The target was the tryptophan-rich protein (DUF2389) from Photobacterium.

Target sequence: MANPVNPKALLHSKWTKVVVDNKEKHFEIVTVLFNDNQQVEKCVIQAVMTNRLYDIKWQDLKDDQSWLIGWN

Starting nanobody, numbered sequentially along the chain: EVQLVESGGGLVQAGDSLRLSCTASGRTIDDYSVAWFRQAPGKEREFVSVIVVIAGSTDYADSVRGRFSISADSAKNTVYLQMNSLKPEDTAVYYCAVGRRGGVGPLSRPELFDHWGQGTQVTVSS

A model of the two together, with the target as the first chain:
Amino acid sequence: MANPVNPKALLHSKWTKVVVDNKEKHFEIVTVLFNDNQQVEKCVIQAVMTNRLYDIKWQDLKDDQSWLIGWN
Amino acid sequence: EVQLVESGGGLVQAGDSLRLSCTASGRTIDDYSVAWFRQAPGKEREFVSVIVVIAGSTDYADSVRGRFSISADSAKNTVYLQMNSLKPEDTAVYYCAVGRRGGVGPLSRPELFDHWGQGTQVTVSS
């Protein structure tokens, strides 16, 4: 998994999905919640085109076959 | 433990407006995704709208987009659903639900919500 991801810098970051489904290509992280042990407890990403909101595992963003950093 | 109480349902005529409230106790809604679902007799439960409270990000089912508006008041620990231009097909029991724990999938899926209210009836006569 090739994308460098720092969960403390994740909020508001922009992402492009490599395999586009449902006309959802560009995304933005809208929430990152941490537990008492400074681990990510909840991560929500929003598709820009559709406004759909998704819970994700933030570690999935590390997979550069699924996600690209930035809006491309 | 979070508890949710819906209110504001009732009988109205087509074209009317109605505002539903979902008041939480036990925990602040700020850390939650809060959604409205509805269920008409003989039908499956249907996603209506969701708000990620602290971000203010919202989404809506296509059938209500432009007519319904979801909002939150953190000071009152309450989420609202403003329903305008009501139609008979909006008749249903409306449930609020909260999701605190992380999951995977769209926030239109009821399985991502841990706690549910008892529901409030909305009836729209033609």
């Amino acid at each position: 998994m090739a994308n460098p991801v720092n969960p403390k810098a994740l909020l508001h970051s922009k992402w492009t999905k490599v395999v586009v489904d449902n006309k959802e290509k560009h995304f933005e992280i809208v929430t990152v919640l941490f537990n008492d042990n400074q681990q990510v407890e909840k991560c929500v990403i929003q598709a820009v085109m559709t406004n759909r909101l998704y819970d994700i595992k933030w570690q999935d963003l590390k997979d550069d076959q699924s996600w690209l950093i930035g809006w491309n | 433990e979070v508890q949710l109480v819906e209110s504001g349902g009732g009988l109205v005529q087509a074209g009317d407006s109605l505002r539903l409230s979902c008041t939480a106790s036990g925990r602040t809604i700020d850390d939650y995704s809060v959604a409205w679902f509805r269920q008409a007799p003989g039908k499956e439960r249907e996603f209506v709208s969701v708000i990620v409270v602290i971000a203010g990000s919202t989404d809506y089912a296509d059938s209500v987009r432009g007519r319904f508006s979801i909002s939150a008041d953190s000071a009152k620990n309450t989420v609202y659903l403003q329903m305008n231009s009501l139609k008979p097909e909006d008749t249903a029991v409306y449930y609020c639900a909260v999701g605190r724990r992380g999951g995977v999938g769209p926030l239109s899926r009821p399985e991502l919500f841990d706690h549910w209210g008892q529901g409030t009836q909305v009836t729209v006569s033609s």

Every structure and outcome here came from computational prediction, and none was measured in a laboratory.

The first variant was p.Leu107Lys, in the binder's CDR3. The leucine had packed against target residues Leu53, Tyr54 and Asp55, and shared a backbone hydrogen bond with Leu53. The modelled interface deteriorated sharply, and no reliable binding pose emerged. Lysine probably brought a charge into a spot better suited to a nonpolar side chain. The starting design remained the parent, the best design so far and the base for further edits.

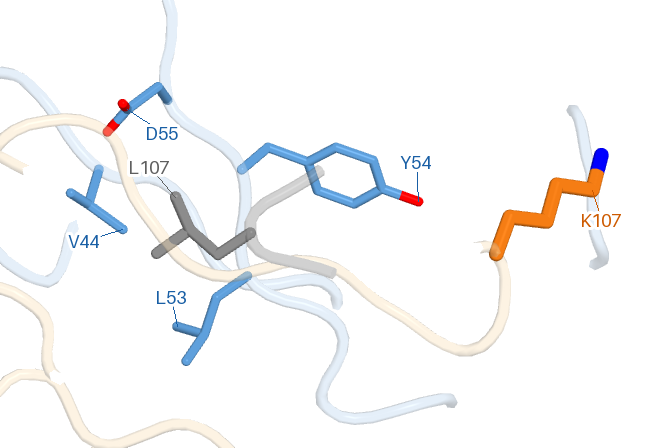
The p.Leu107Lys variant on the parent's pose, with the old side chain gray, the new one orange, and target Val44, Leu53, Tyr54 and Asp55 blue. Each close-up shows one of several predicted models, with close polar atoms joined by dashes; some don't hold up in repeat predictions, and the text doesn't count them.

Next came p.Ser57Asp in CDR2, where the serine had rested against target Leu53. This was predicted to be neutral, and the parent stayed. The binder, however, sat in a different pose, with the aspartate hydrogen-bonded to target His26 and packed against His26 and Met49. The tie therefore said little about whether the original site could accept a negative charge.

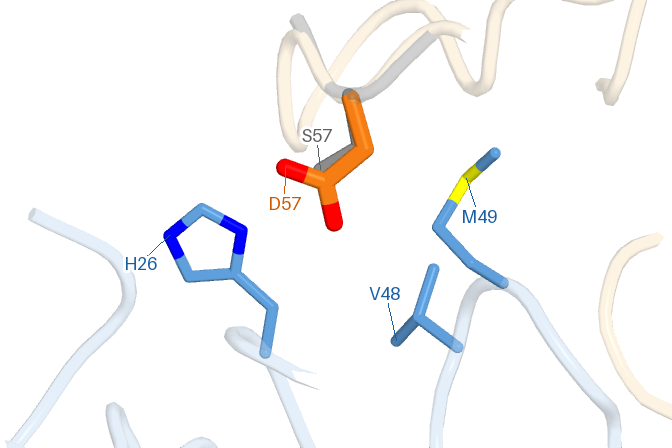
The p.Ser57Asp edit by target His26, Val48 and Met49, with the old binder laid onto the new pose.

In p.Gly102Asn+p.Gly105Asn, two CDR3 glycines changed together. Their backbones had hydrogen-bonded to those of target Glu41 and Asp55, respectively. The variant was far inferior by the score and could not be placed with confidence. Glycine permits close approaches and backbone angles that other residues resist, which may have mattered at either position.

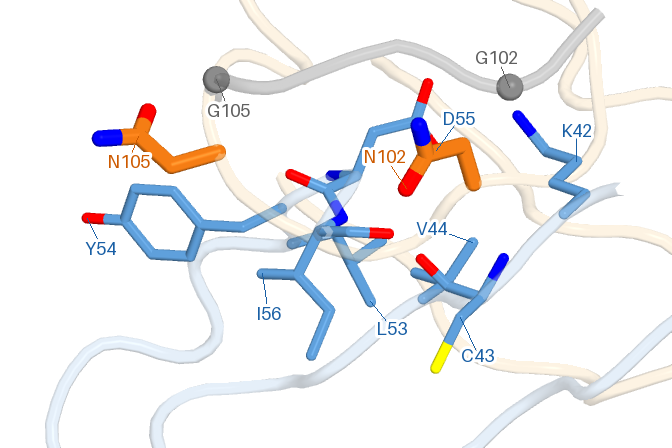
The p.Gly102Asn+p.Gly105Asn variant on the parent's pose, near target Lys42, Val44, Tyr54 and Asp55.

The neighboring glycine was changed alone in p.Gly103Leu. Its backbone had formed a hydrogen bond to target Asp55. The edit was predicted to be strongly deleterious, leaving no dependable pose. A bulky side chain may have crowded the target or distorted this stretch of the loop.

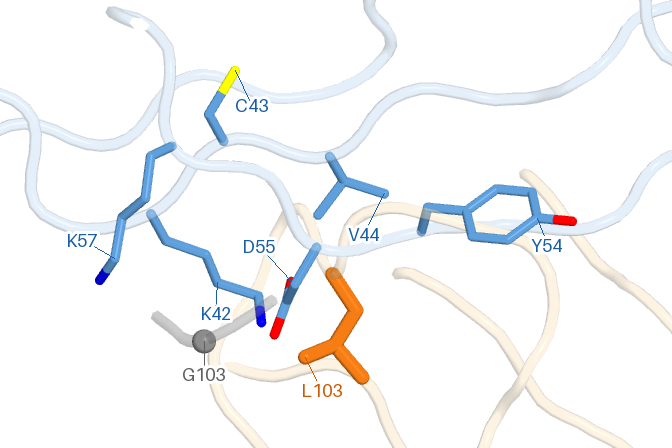
The p.Gly103Leu variant on the parent's pose, near target Lys42, Val44, Tyr54 and Asp55.

The pair p.Gly102Tyr+p.Leu107Ile altered the binder's backbone partner for target Glu41 and the leucine lying on target Leu53, Tyr54 and Asp55. By the score it fell far below the parent, with no convincing pose. Isoleucine is as nonpolar as leucine but branches closer to the backbone, while tyrosine adds a whole ring. Either could have spoiled the fit.

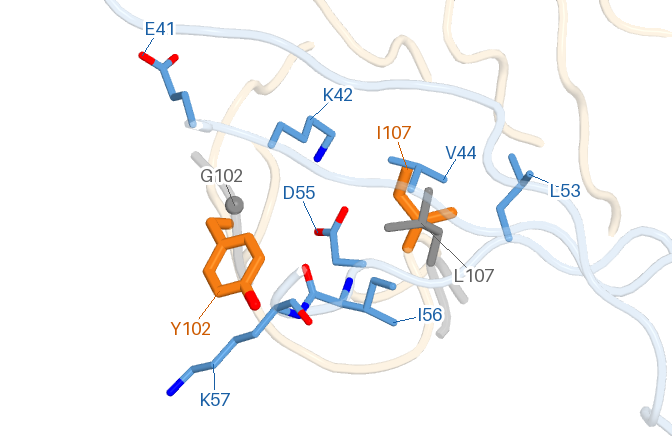
The p.Gly102Tyr+p.Leu107Ile edits, with target Glu41, Lys42, Leu53 and Asp55.

Then p.Thr58Arg+p.Gly105Tyr combined a CDR2 edit with one in CDR3. The threonine had only grazed target Gln46, Asn51 and Leu53, whereas the glycine had paired with the backbone of target Asp55. The modelled interface deteriorated badly, and the binder's placement became uncertain. Suspicion fell on the glycine, with its closer contact, but this variant could not separate the edits.

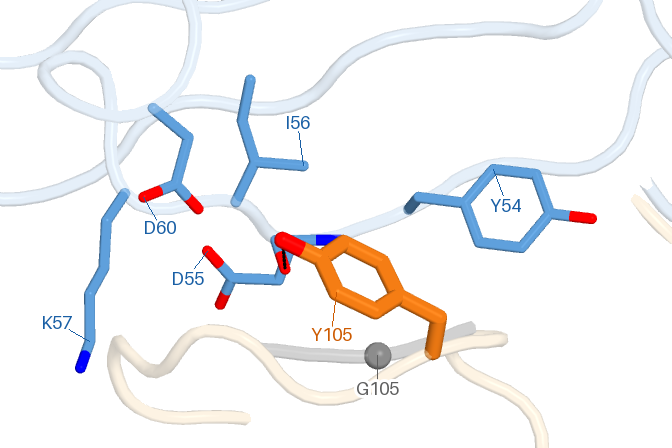
The p.Gly105Tyr edit, with target Tyr54, Asp55, Ile56 and Lys57.

Further along CDR3, p.Leu112Ile exchanged one isomer for another at a position that had just brushed target Asp55. The prediction was severely deleterious, and no trustworthy pose was found. So faint a contact did not explain the result. The leucine may instead have supported the loop's own shape.

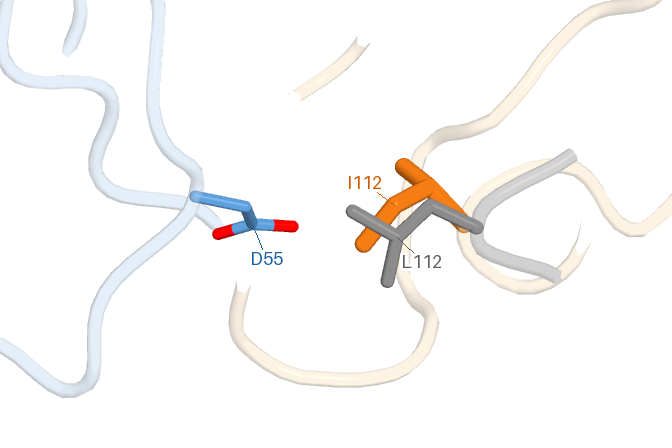
The p.Leu112Ile edit, with target Asp55.

With p.Pro106Arg+p.Leu107Ile, adjacent CDR3 residues were replaced. The proline had lain against target Tyr54, and the leucine against target Leu53 through Asp55. This variant was greatly inferior by the score and lacked a credible pose. It had both removed a rigid ring and reshaped a nonpolar contact, so the cost could not be assigned to one edit.

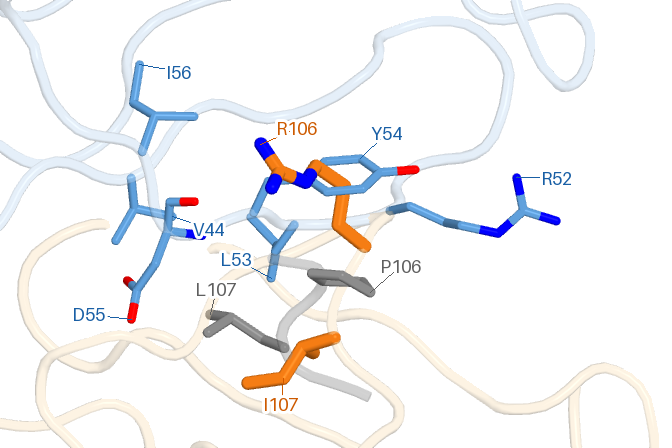
The p.Pro106Arg+p.Leu107Ile variant on the parent's pose, near target Val44, Leu53, Tyr54 and Asp55.

The single edit p.Pro106Leu kept that position nonpolar while removing the ring that had touched target Tyr54. The modelled interface deteriorated steeply, with no secure placement. Hydrophobicity alone was apparently insufficient. Proline probably held the loop in shape between binder Gly105 and Leu107, both of which bonded to the target's backbone.

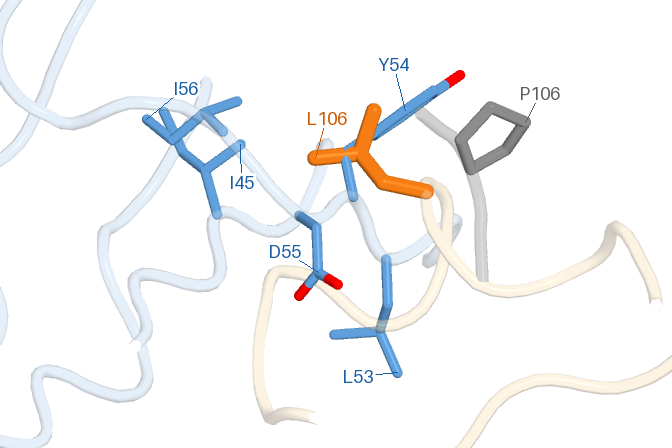
The p.Pro106Leu variant on the parent's pose, near target Leu53, Tyr54 and Asp55.

The variant p.Asp30Ser+p.Arg101Lys changed a CDR1 aspartate with no consistent target contact and a CDR3 arginine that had skimmed target Lys42 and Asp55. It was predicted to be beneficial and became the parent. Binder Ser30 still made no lasting contact, but Lys101 packed against target Glu41 and formed a salt bridge with it, while binder Arg100 lost its own bridge to that glutamate. Binder Ser33 also gained a hydrogen bond to target Lys42. Lysine may have presented its charge at a better angle, although neither edit was tested alone.

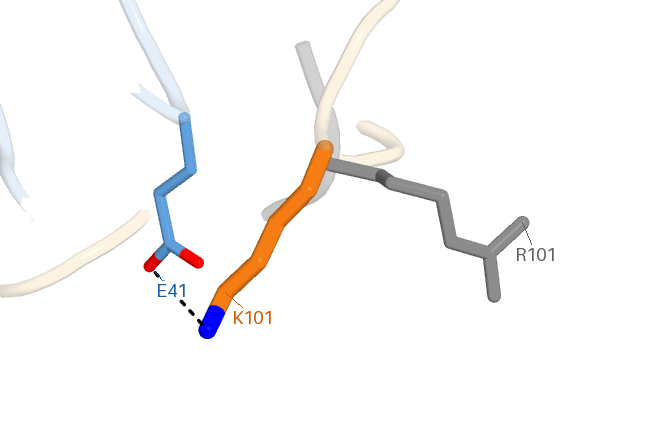
The p.Arg101Lys edit, with target Glu41.

On this new parent, p.Ser57Asp was tried again, the serine still resting on target Leu53. This time it was far inferior by the score, and no pose could be trusted. Since the earlier tie had come with a different pose, both results suggested that a carboxylate was uncomfortable beside that nonpolar leucine.

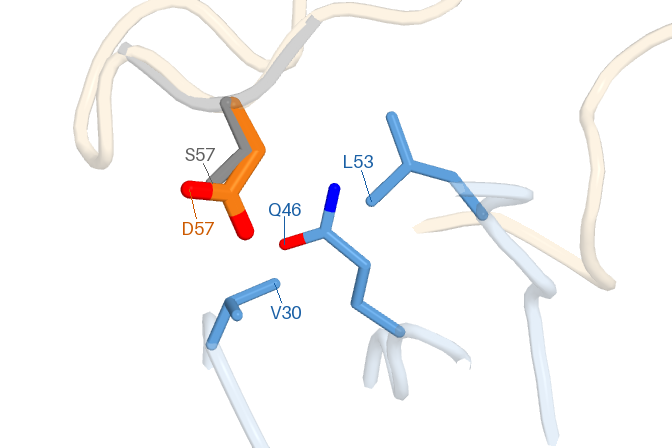
The p.Ser57Asp variant on the parent's pose, near target Val30, Gln46 and Leu53.

In p.Gly103Leu+p.Leu107Pro, the glycine had by now only lightly touched target Asp55 and Ile56. The leucine had packed on target Leu53 and Asp55 and kept its backbone bond to Leu53. The pair was predicted to be highly deleterious, yielding no reliable pose. Proline lacks the amide hydrogen used in backbone pairing, but p.Gly103Leu had already been costly alone and might have sufficed.

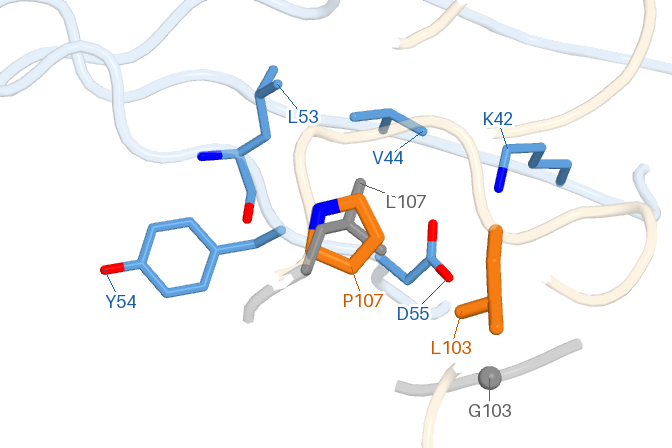
The p.Gly103Leu+p.Leu107Pro variant on the parent's pose, near target Lys42, Leu53, Tyr54 and Asp55.

Back in CDR2, p.Ile54Asp replaced an isoleucine in glancing contact with target Thr31 and Leu33. The modelled interface deteriorated, and the parent was retained. The aspartate found no regular partner. Binder Ser33 also lost its hydrogen bond to target Lys42, and binder Lys101 lost both its packing and its salt bridge with target Glu41. A charge at this nonpolar edge may have shifted the neighboring loops.

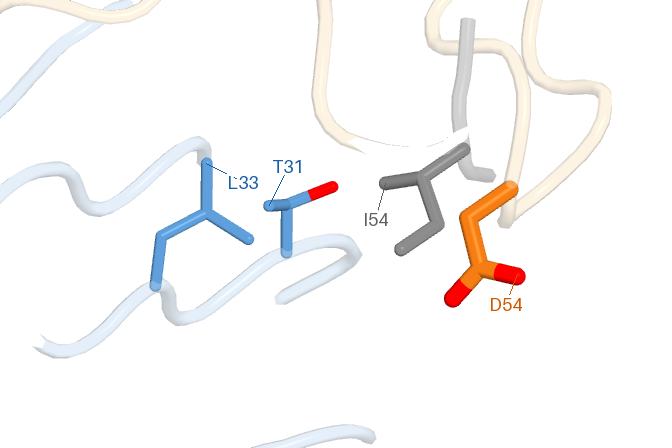
The p.Ile54Asp edit, with target Thr31 and Leu33.

The combination p.Asp31Tyr+p.Gly105Asn changed a CDR1 aspartate packed against target Leu33 and the glycine paired with target Asp55. Its score was much inferior to the parent's, and the pose was unresolved. An aromatic ring could in principle suit a leucine, but any such benefit may have been masked by the loss of the glycine.

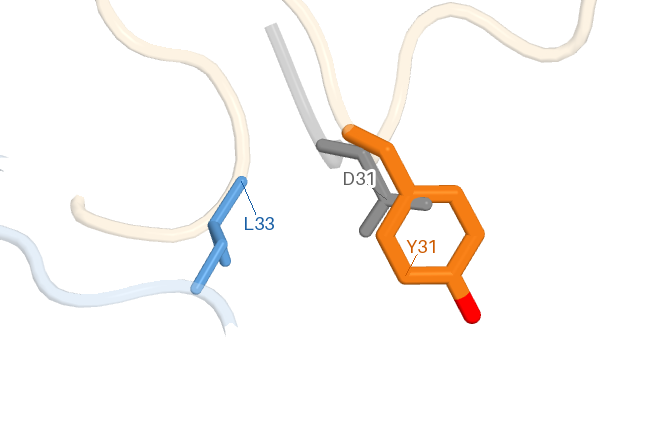
The p.Asp31Tyr edit, with target Leu33.

Then p.Gly105Tyr was made by itself, at the glycine whose backbone had bonded to that of target Asp55. It was predicted to be strongly deleterious, with no dependable placement. Here the cost belonged to position 105 alone. Together with the asparagine variants, it suggested that the backbone pairing left little room for a side chain.

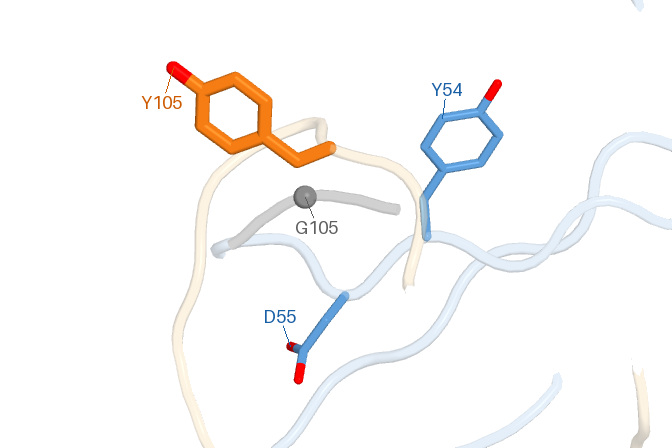
The p.Gly105Tyr edit, with target Tyr54 and Asp55.

In CDR1, p.Ser33Gly removed a side chain from a residue that had hydrogen-bonded to target Lys42. The modelled interface improved, and this variant became the parent. The glycine hardly reached Lys42, but binder Tyr32 now packed against target Leu33 and Lys42 and hydrogen-bonded to target Glu41. Extra room or flexibility probably let the tyrosine settle in, trading one polar contact for a broader patch.

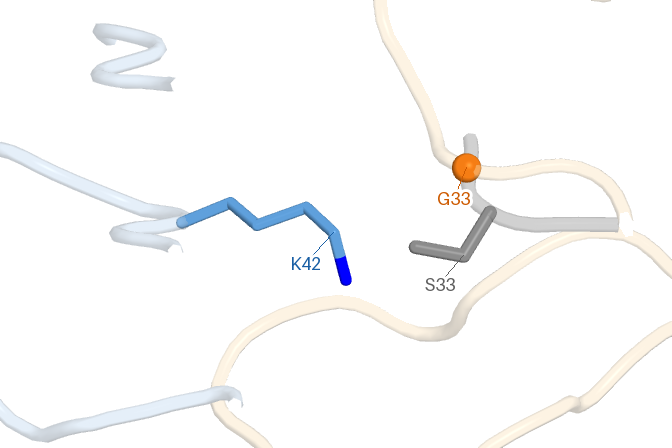
The p.Ser33Gly edit, with target Lys42.

Next was p.Asp59Gln+p.Gly103Asp. The CDR2 aspartate had packed against target Asn51 and Arg52, and the glycine had grazed target Asp55 and Ile56. The variant was far inferior by the score. Binder Gln59 kept the packing and added a hydrogen bond to the backbone of target Leu53, while Asp103 just reached target Asp55 and binder Val104 gained packing on Asp55 and Ile56. However, binder Tyr32 lost its packing, and Gly102 lost its backbone bond to target Glu41. As with leucine, a side chain at 103 may have displaced the loop, here with added charge repulsion. Losing the negative charge near target Arg52 could also have contributed.

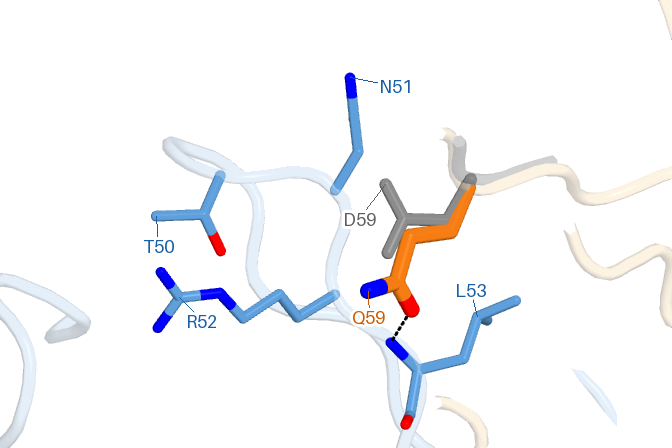
The p.Asp59Gln edit, with target Thr50, Asn51, Arg52 and Leu53.

With p.Ala55Val+p.Gly105Pro, the edits fell on a CDR2 alanine touching target Val30 and on the glycine paired with target Asp55. The modelled interface deteriorated drastically, leaving no convincing pose. Proline would both restrict the backbone and remove its hydrogen-bond donor, a likely problem at this position. The valine's own effect remained unknown.

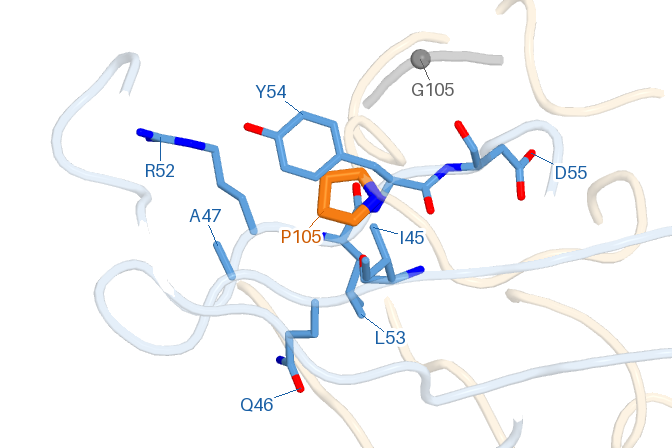
The p.Gly105Pro edit on the parent's pose, near target Leu53, Tyr54 and Asp55.

The edit p.Val104Ile added one carbon to a CDR3 valine that had packed against target Lys57. It was predicted to be neutral, and the parent was kept. The isoleucine made only light contact with target Asp55 and Lys57. This position seemed able to accommodate a slightly larger nonpolar residue without gaining from it.

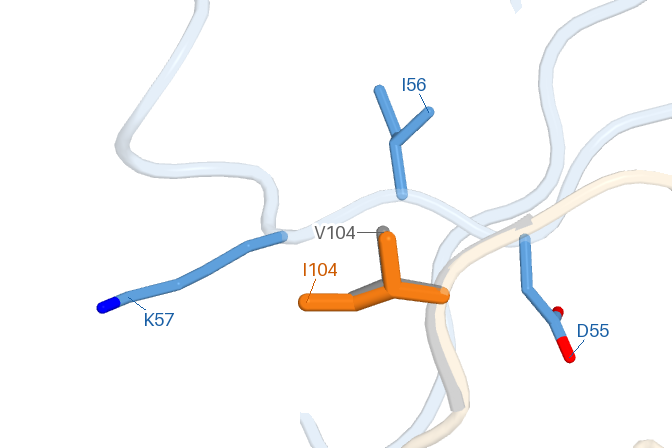
The p.Val104Ile edit, with target Asp55, Ile56 and Lys57.

The best design overall carried p.Asp30Ser+p.Ser33Gly+p.Arg101Lys. It was far superior to the starting nanobody by the score, although its predicted interface reached only moderate confidence.

Final sequence: EVQLVESGGGLVQAGDSLRLSCTASGRTISDYGVAWFRQAPGKEREFVSVIVVIAGSTDYADSVRGRFSISADSAKNTVYLQMNSLKPEDTAVYYCAVGRKGGVGPLSRPELFDHWGQGTQVTVSS

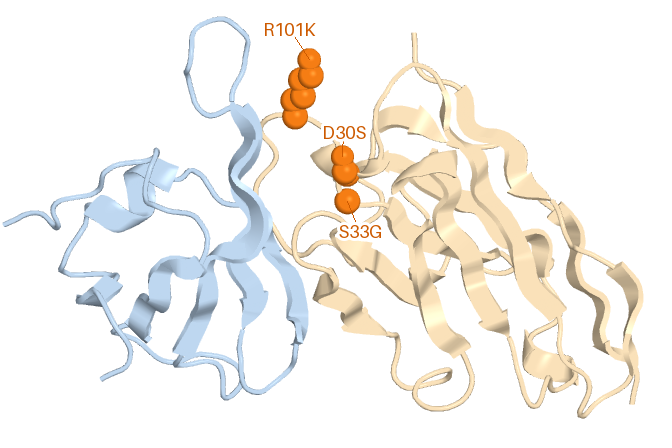
The whole final complex, with the target pale blue, the binder pale orange, and side chains that differ from the start as orange spheres.

Above all, the predictions favored a CDR3 that paired its backbone with the target's strands: binder Gly102 with target Glu41, Gly105 with Asp55, and Leu107 with Leu53. They favored glycine at 103 and 105, a rigid proline at 106 against target Tyr54, and leucine at 107 against target Val44 and Leu53 through Asp55. Glycine also looked safest at 102, though it was never changed alone. Binder position 104, beside target Lys57, accepted valine or isoleucine.

Around that core, the preferred design placed binder Lys101 against target Glu41, and a glycine at 33 beside Tyr32, whose ring covered target Leu33 and Lys42. Binder Asp31 also touched Leu33, and the backbone of Arg100 bonded to Lys42. In CDR2, Val52 and Ala55 met target Leu53 and Val30, Ser57 hydrogen-bonded to target Gln46, and Asp59 lay against target Asn51 and Arg52. The predictions argued against adding bulk to the CDR3 glycines, placing aspartate at binder positions 54 or 57 or lysine at 107, and replacing Pro106 or even the lightly contacting Leu112.